The surface that this nanobody covers on its target, a bacterial DUF3768 domain-containing protein, is built mainly from strands, bordered by loops and helices. All structures, and every gain, loss or neutral effect described here, are computational estimates rather than measurements.

Target sequence: MGVAGRVFQTAGINALPWQVQSKIRERVETFDQFTPDNDPYGEHDFGSFEVNDVGKVFWKIDYYDKQLERGSEDPSDPAQTTRVLTIMLAEEH

Starting nanobody sequence: QVQLQESGGGLVQAGGSLRLSCAASGSTFIDMDIDWDRQAPGKQRELVATIGFIGGINYADSVKGRFTISRDNAKNTVYLQMNSLKPEDTAVYYCNALVLRRSNSIRRYWGQGTQVTVSS

Predicted structure:
Amino acid sequence: MGVAGRVFQTAGINALPWQVQSKIRERVETFDQFTPDNDPYGEHDFGSFEVNDVGKVFWKIDYYDKQLERGSEDPSDPAQTTRVLTIMLAEEH
Amino acid sequence: QVQLQESGGGLVQAGGSLRLSCAASGSTFIDMDIDWDRQAPGKQRELVATIGFIGGINYADSVKGRFTISRDNAKNTVYLQMNSLKPEDTAVYYCNALVLRRSNSIRRYWGQGTQVTVSS
């Protein structure tokens, strides 16, 4: 788990067919190539996109400490930061 | 709440093997990542292995090729197979779960730990 860290999906996302989940992750990963090198301050909040037959999907990136107990003291420093990507349905936001 | 129960620790001679188990229980529908950490006397706790629902499997460099993490979702149990054990592997091993809450934040739950002692 390099600089991408951890990926979580909400119950609504997990209930979708596997192929749909894979498509959603692929679209998120296309936008989710932020690294400490190219986005050192972790200023991204949310993103969204529409998925046929599902509706709007939201995603967010949070920057936690290495222990995943609280926010990172310095999101630009990968030695003390774990990136957490969360993918959710709009109604789960 | 998530509750975690480790088992499988003990005393083993160098070169031996142990399998640790981490049984998770709870009524949440949110999937979890399971980590194994260890802490040797006088040292900081270190991540040993991770197994994620989406994120796959990762190992610390010090255990690659010797340890294998696996998951039985039907039993809600994660295993750490430890082969070719060395005295340096002596530590308390903790399983811990990372869970996505309804607030879309991450919460960590810890087991109580199980002692692994590798004699030379």

Residues are numbered sequentially along each chain, not by an antibody scheme. In the starting model, the binder's CDR1 supplies polar contacts: Asp33 and Asp35 form salt bridges with target Arg6, and Asp31 hydrogen-bonds to target Asn14. From CDR2, Ile54 lies against target Val7 and Gln9. From CDR3, Leu98, Leu100 and Ile106 gather around target Phe8, while Asn104 and Arg108 make hydrogen bonds to either side. Each mutant is made from, and compared with, the best design so far.

## Mutant 1: Asp33Gly

The Asp33Gly variant should bind the target far less tightly than the starting design. In the binder's CDR1, Asp33 both pairs with target Arg6 and rests against target Phe8. Glycine has no side chain to do either, and the mutant yields no reliable bound model. The aspartate's charge and shape probably both help to anchor the loop, and it is retained.

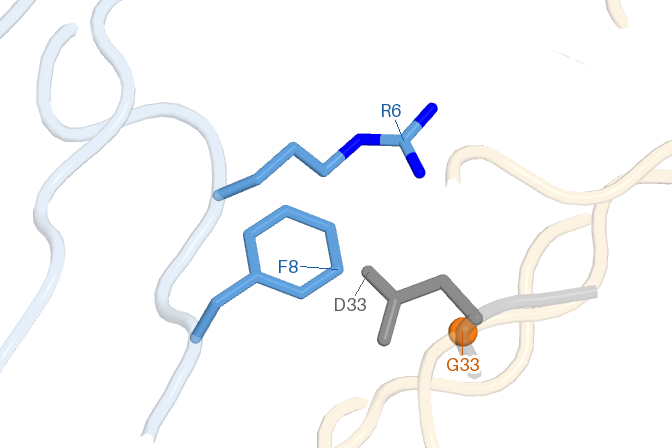
Asp33Gly laid onto the earlier design's pose near target Arg6 and Phe8, with the old side chain in gray, the new one in orange and target residues in blue. Here and below, any dashes link polar atoms that lie close in one sampled model; a bond that most other predictions lack is treated as absent in the text.

## Mutant 2: Asp35Tyr and Leu100Glu

Predicted affinity following Asp35Tyr and Leu100Glu decreases sharply. Binder Asp35 forms a salt bridge with target Arg6, and Leu100 in CDR3 sits against target Phe8, Thr10 and Thr86. Tyrosine replaces a small acid with a bulky neutral ring, while glutamate brings charge to a largely nonpolar contact. Either could explain why the complex cannot be modelled with confidence, and neither is kept.

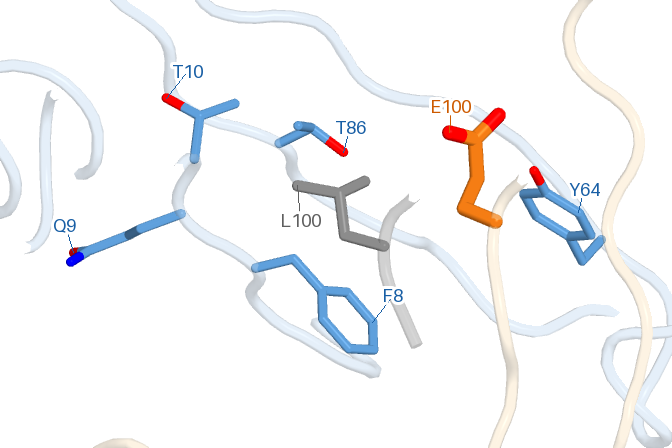
Leu100Glu laid onto the earlier design's pose among target Phe8, Gln9, Thr10, Tyr64 and Thr86.

## Mutant 3: Asp31Lys and Thr50Lys

In this binder, Asp31Lys with Thr50Lys greatly reduces predicted binding. Asp31 in CDR1 hydrogen-bonds to target Asn14, and Thr50 in CDR2 just grazes target Arg6. No dependable pose emerges for the mutant. Lysine at position 31 may forfeit the hydrogen bond, and at position 50 it may repel the arginine, but their effects cannot be separated. Both edits are dropped.

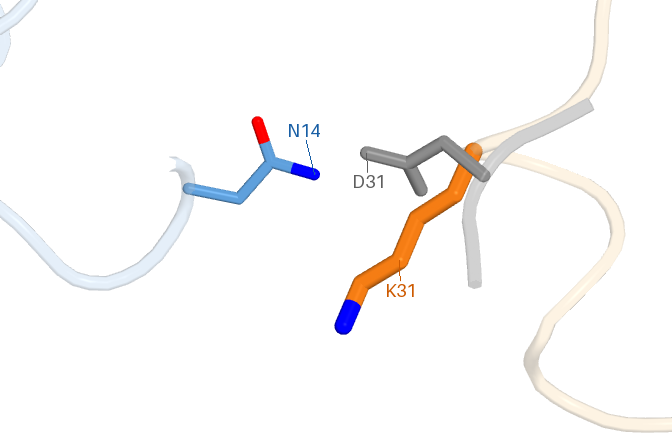
Asp31Lys laid onto the earlier design's pose beside target Asn14.

## Mutant 4: Ser103Glu

The Ser103Glu variant is expected to associate with the target about as readily as the best design so far. Neither serine nor glutamate at this CDR3 position makes a lasting contact with the target, so the added charge apparently has nothing to pair with or disturb. Serine stays.

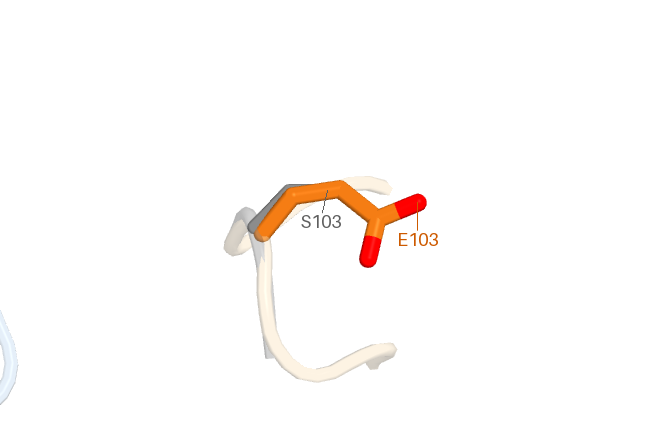
Ser103Glu in the binder, with no target residue close enough to be drawn.

## Mutant 5: Thr50Asp

Once Thr50Asp is introduced, the modelled interaction weakens. Where the CDR2 threonine only brushes target Arg6, aspartate packs against it and forms a salt bridge, so the contacts alone do not explain the loss. Binder Asp33 and Asp35 already engage this arginine, and another carboxylate may cost more in mutual repulsion and lost hydration than it returns. The edit is not kept.

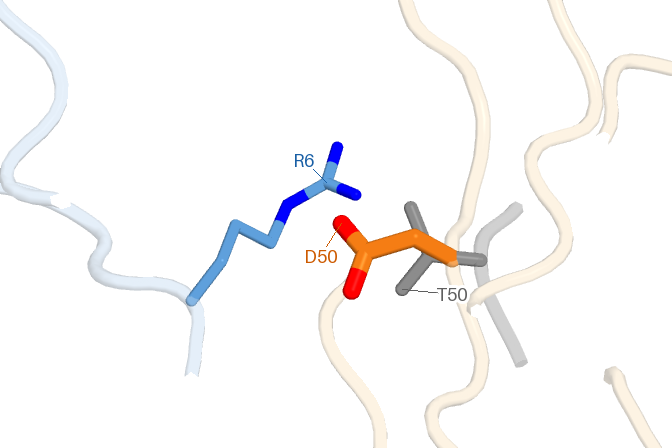
Thr50Asp beside target Arg6.

## Mutant 6: Asp35Glu and Leu98Ile

The variant carrying Asp35Glu and Leu98Ile should bind less tightly than the best design so far. Before the edits, binder Asp35 pairs with target Arg6, and Leu98 in CDR3 contacts target Phe8 and Leu68. Afterwards, the binder's placement is uncertain. Both edits preserve chemical class, which suggests that geometry matters at one or both sites: glutamate reaches farther, and isoleucine branches closer to the backbone. Neither is adopted.

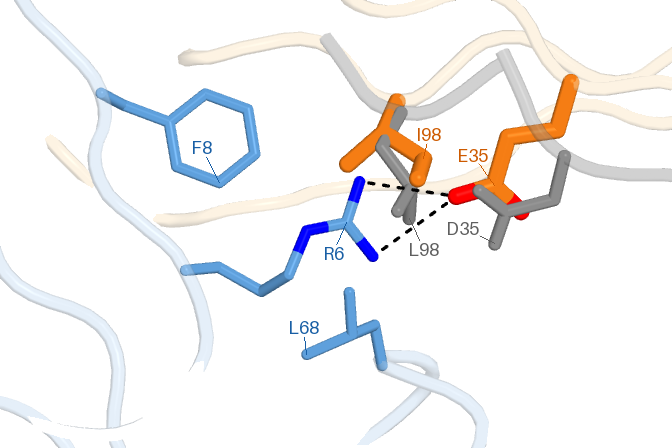
Leu98Ile and Asp35Glu with target Arg6, Phe8 and Leu68.

## Mutant 7: Phe53Leu

Computed affinity following Phe53Leu is essentially maintained. Phe53 in the binder's CDR2 makes only glancing contact with target Asn14, and leucine has no persistent partner. The aromatic ring therefore seems to add little to the interface. The edit is not carried forward.

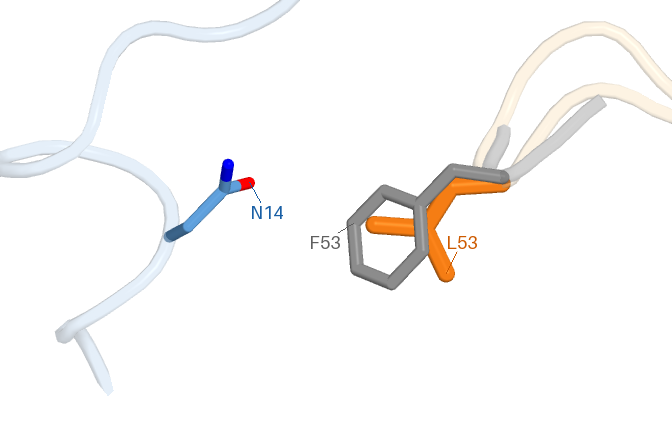
Phe53Leu near target Asn14.

## Mutant 8: Ile30Lys and Asn104Leu

Together, Ile30Lys and Asn104Leu boost predicted binding. Position 30 in CDR1 has no stable target contact with either side chain. In CDR3, Asn104 lies against target Met88, hydrogen-bonds to the backbone of target Glu92, and uses its own backbone to bond to target Lys60. Leu104 gives up these hydrogen bonds in this model and packs against both Lys60 and Met88.

Methionine and the hydrocarbon stem of lysine are plausible partners for leucine, although the gain can be assigned only to the pair of edits. Both are carried forward in what is now the best design so far.

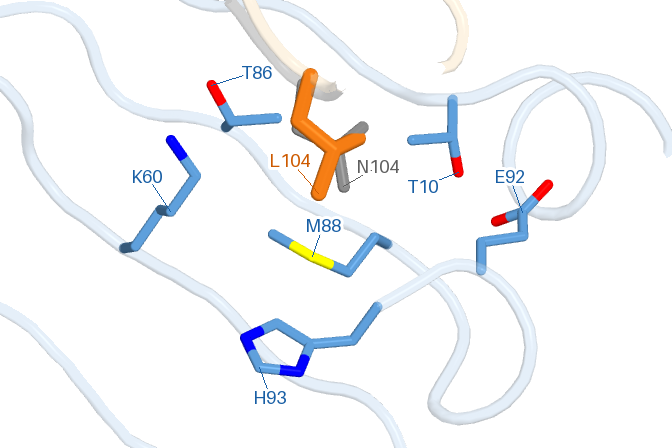
Asn104Leu among target Thr10, Lys60, Thr86, Met88, Glu92 and His93.

## Mutant 9: Asp31Gly and Arg108Tyr

With Asp31Gly and Arg108Tyr, the binder is predicted to associate less readily than the best design so far. Gly31 loses the hydrogen bond to target Asn14 and merely skims target Phe8. In CDR3, Arg108 sits near the like charge of target Arg6 but hydrogen-bonds to the backbone of target Gln67, whereas tyrosine holds no regular contact. The lost hydrogen bonds may outweigh both the relief of repulsion and a new contact between binder Leu98 and target Arg6. Both edits are discarded.

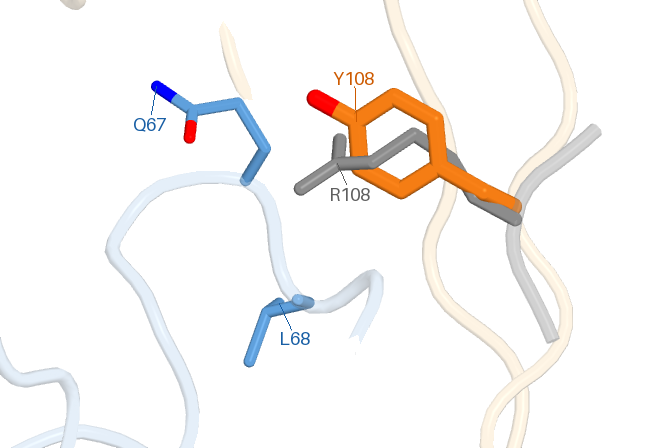
Arg108Tyr near target Gln67 and Leu68.

## Mutant 10: Asp33Glu

Once Asp33Glu is introduced, the computed interaction weakens greatly. Glutamate keeps the salt bridge to target Arg6 but no longer rests on target Phe8, and binder Asp35 loses its own bridge to Arg6. Binder Arg108 is no longer close to that arginine, and binder Leu104 gains a backbone hydrogen bond to target Lys60, but these changes do not compensate. The longer side chain probably upsets the arrangement that lets both acids share Arg6. Aspartate is retained.

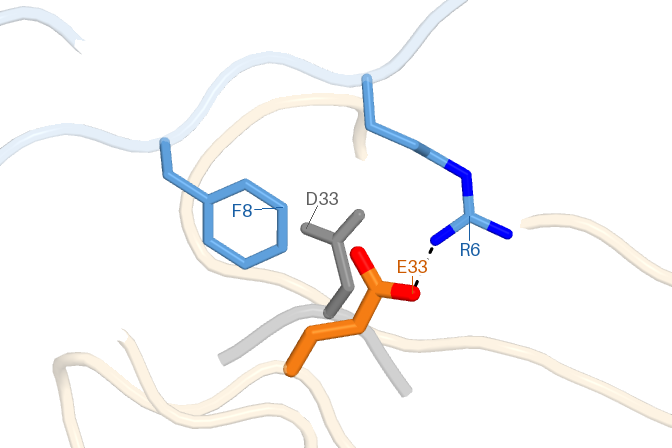
Asp33Glu beside target Arg6 and Phe8.

## Mutant 11: Asp35Glu and Leu100Ile

The Asp35Glu and Leu100Ile variant should bind far less tightly than the best design so far. The edits alter the binder's link from position 35 to target Arg6 and its packing from position 100 against target Phe8, Thr10 and Thr86, and no trustworthy pose results. Asp35Glu also occurs in mutant 6, which casts suspicion on the longer acid, but each time a leucine changes with it. Neither edit is kept.

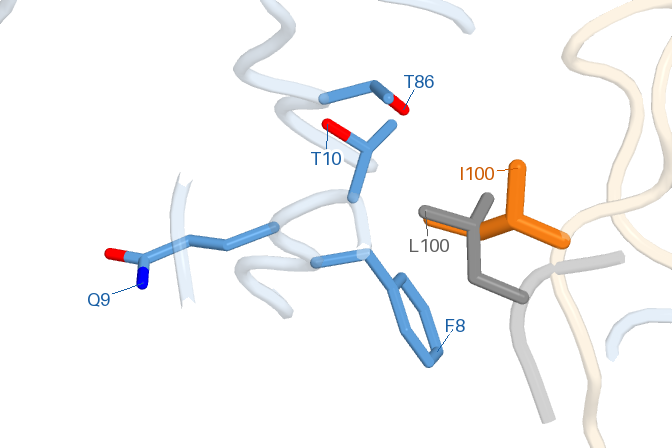
Leu100Ile laid onto the earlier design's pose among target Phe8, Gln9, Thr10 and Thr86.

## Mutant 12: Arg108Lys

Predicted affinity following Arg108Lys increases. Lysine preserves the hydrogen bond from CDR3 to the backbone of target Gln67, adds packing against target Glu69, and no longer places its charge close to target Arg6. It thus appears to keep arginine's useful contact while trading a positive neighbour for a negative one. The edit joins Ile30Lys and Asn104Leu in the best design so far.

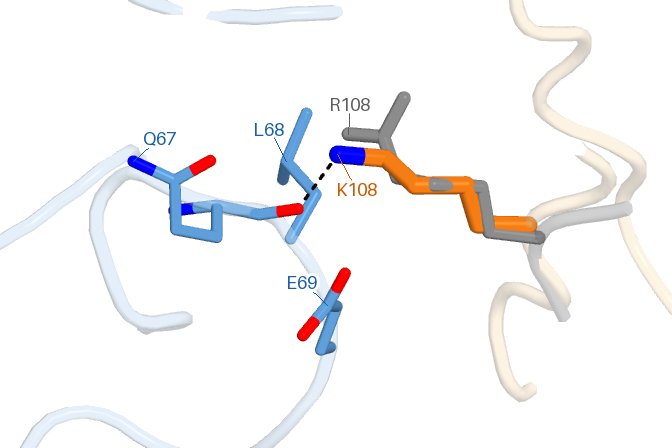
Arg108Lys beside target Gln67, Leu68 and Glu69.

## Mutant 13: Asp35His

In this binder, Asp35His reduces predicted binding. Histidine still reaches target Arg6, but through a hydrogen bond in place of a salt bridge. Binder Lys108 gains a salt bridge with target Glu69, which does not make up the difference. Taken with the tyrosine and glutamate mutants, this suggests that position 35 needs both the charge and the short reach of aspartate, which stays.

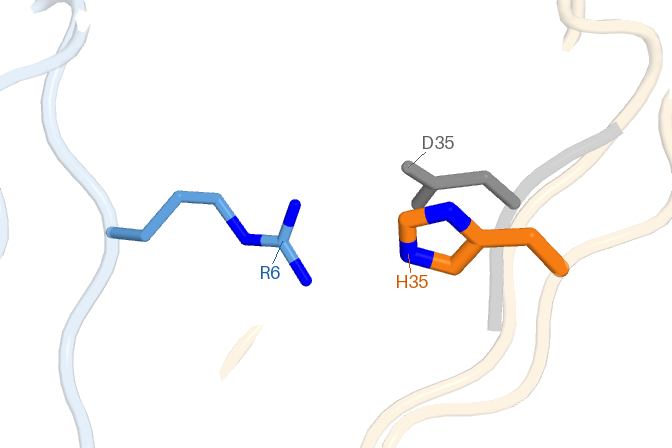
Asp35His beside target Arg6.

## Mutant 14: Gly52Ser

The Gly52Ser variant is expected to associate about as readily as the best design so far. This CDR2 position has no sustained target contact before or after the edit, but contacts around it shift. Binder Asp33 leaves target Phe8, and Ile54 leaves target Val7 and Gln9. In exchange, binder Asp31 packs against target Asn14, and Phe53 and Leu100 against target Gln9. The gains and losses seem to balance, and glycine is retained.

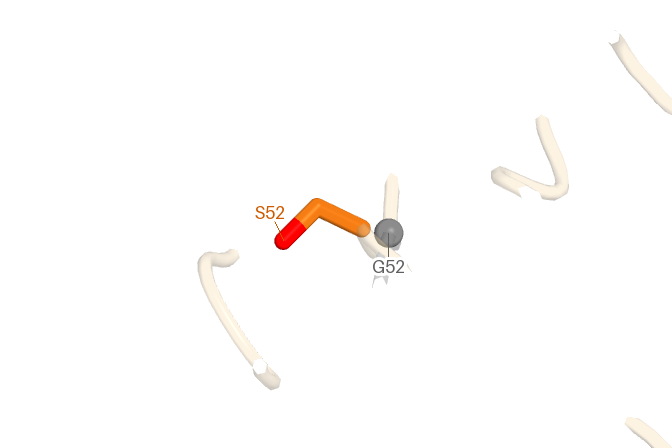
Gly52Ser in the binder, with no target residue near enough to be drawn.

## Mutant 15: Asn58Met

Once Asn58Met is introduced, the modelled interaction persists largely unaltered. Asn58 in CDR2 has only a marginal contact with target Met1, and methionine finds no consistent partner. A more hydrophobic side chain apparently offers nothing at this fringe of the site, and the edit is not adopted.

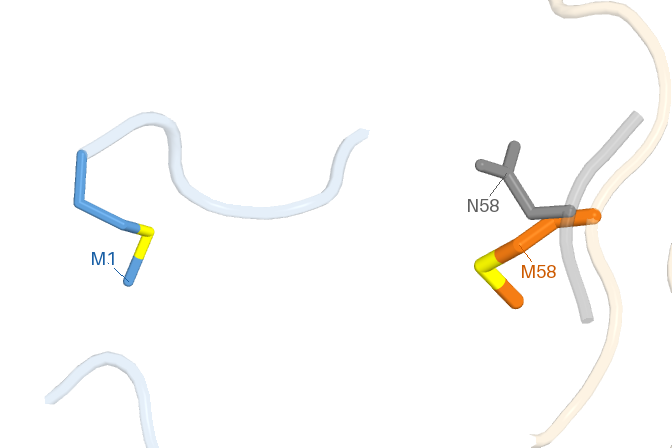
Asn58Met near target Met1.

## Mutant 16: Phe53Ala

The Phe53Ala variant should bind more tightly than the best design so far. In this background, neither phenylalanine nor alanine at this CDR2 position stays in contact with the target. Binder Lys108 gains a salt bridge with target Glu69, but that bridge also appears in the less favorable mutant 13, so the contacts do not clearly explain the gain. Since leucine was neutral in an earlier background, any benefit may require a much smaller side chain. Alanine is carried forward.

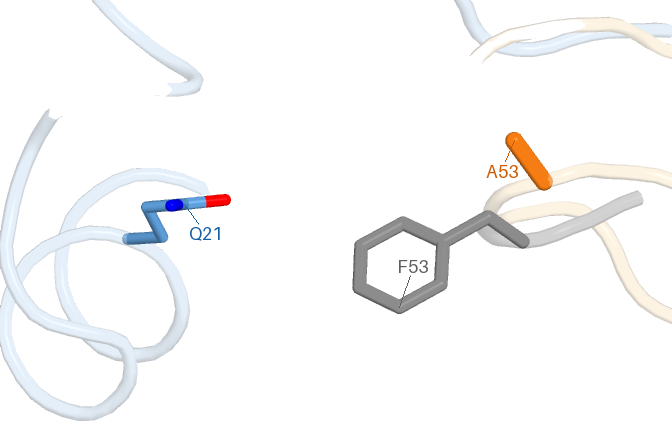
Phe53Ala near target Gln21.

## Mutant 17: Lys30Thr

Computed affinity following Lys30Thr is roughly maintained. Lys30 in CDR1 only grazes target Asn14, and threonine makes no lasting contact. Lysine itself thus seems unimportant here, which hints that Asn104Leu contributes more to mutant 8, although that edit is never tested alone. Lys30 stays.

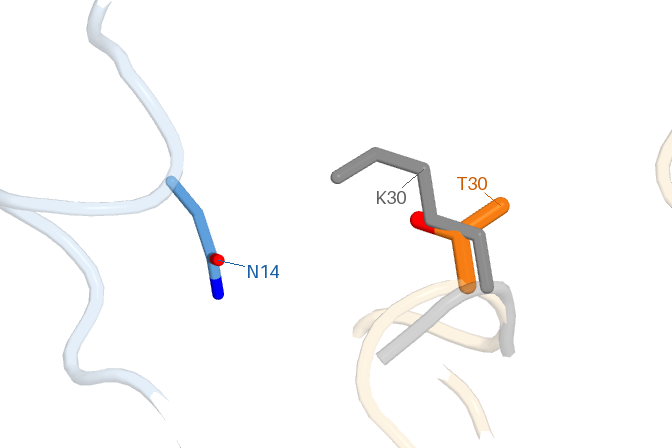
Lys30Thr near target Asn14.

## The final design

The best design overall is mutant 16, which carries Ile30Lys, Phe53Ala, Asn104Leu and Arg108Lys. It is predicted to bind far better than the starting nanobody, and its interface is modelled with confidence.

Final nanobody sequence: QVQLQESGGGLVQAGGSLRLSCAASGSTFKDMDIDWDRQAPGKQRELVATIGAIGGINYADSVKGRFTISRDNAKNTVYLQMNSLKPEDTAVYYCNALVLRRSLSIRKYWGQGTQVTVSS

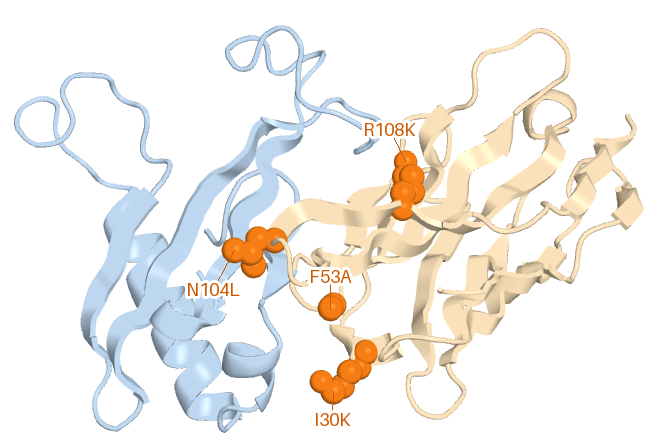
The whole final complex, with the target in pale blue, the binder in pale orange and the side chains that differ from the start as orange spheres.

## What the target wants from a binder

The predictions favor short acids at binder positions 33 and 35, sharing target Arg6. Shortening or lengthening Asp33 is strongly disfavored, and every mutant that replaces Asp35 fares worse. A further acid at position 50 is also disfavored, so threonine is preferred there. Binder Asp31 is best left hydrogen-bonded to target Asn14, although it is only ever changed alongside another residue.

Around target Phe8, the favored models keep nonpolar side chains at binder Leu98, Leu100 and Ile106. Even isoleucine in place of either leucine warrants caution, though those edits are never isolated and Ile106 is untested. Binder Ile54 extends the packing to target Val7, Gln9 and Arg25.

Toward the edges, the predictions favor designs with leucine at binder position 104, which in the final model lies against target Lys60, Met88 and His93 and regains the backbone hydrogen bond to Lys60. They also favor lysine at position 108, engaging target Gln67 and Glu69 while staying clear of Arg6, and alanine at position 53. Binder positions 30, 52, 58 and 103 tolerate the edits tried but offer no clear predicted gain of their own.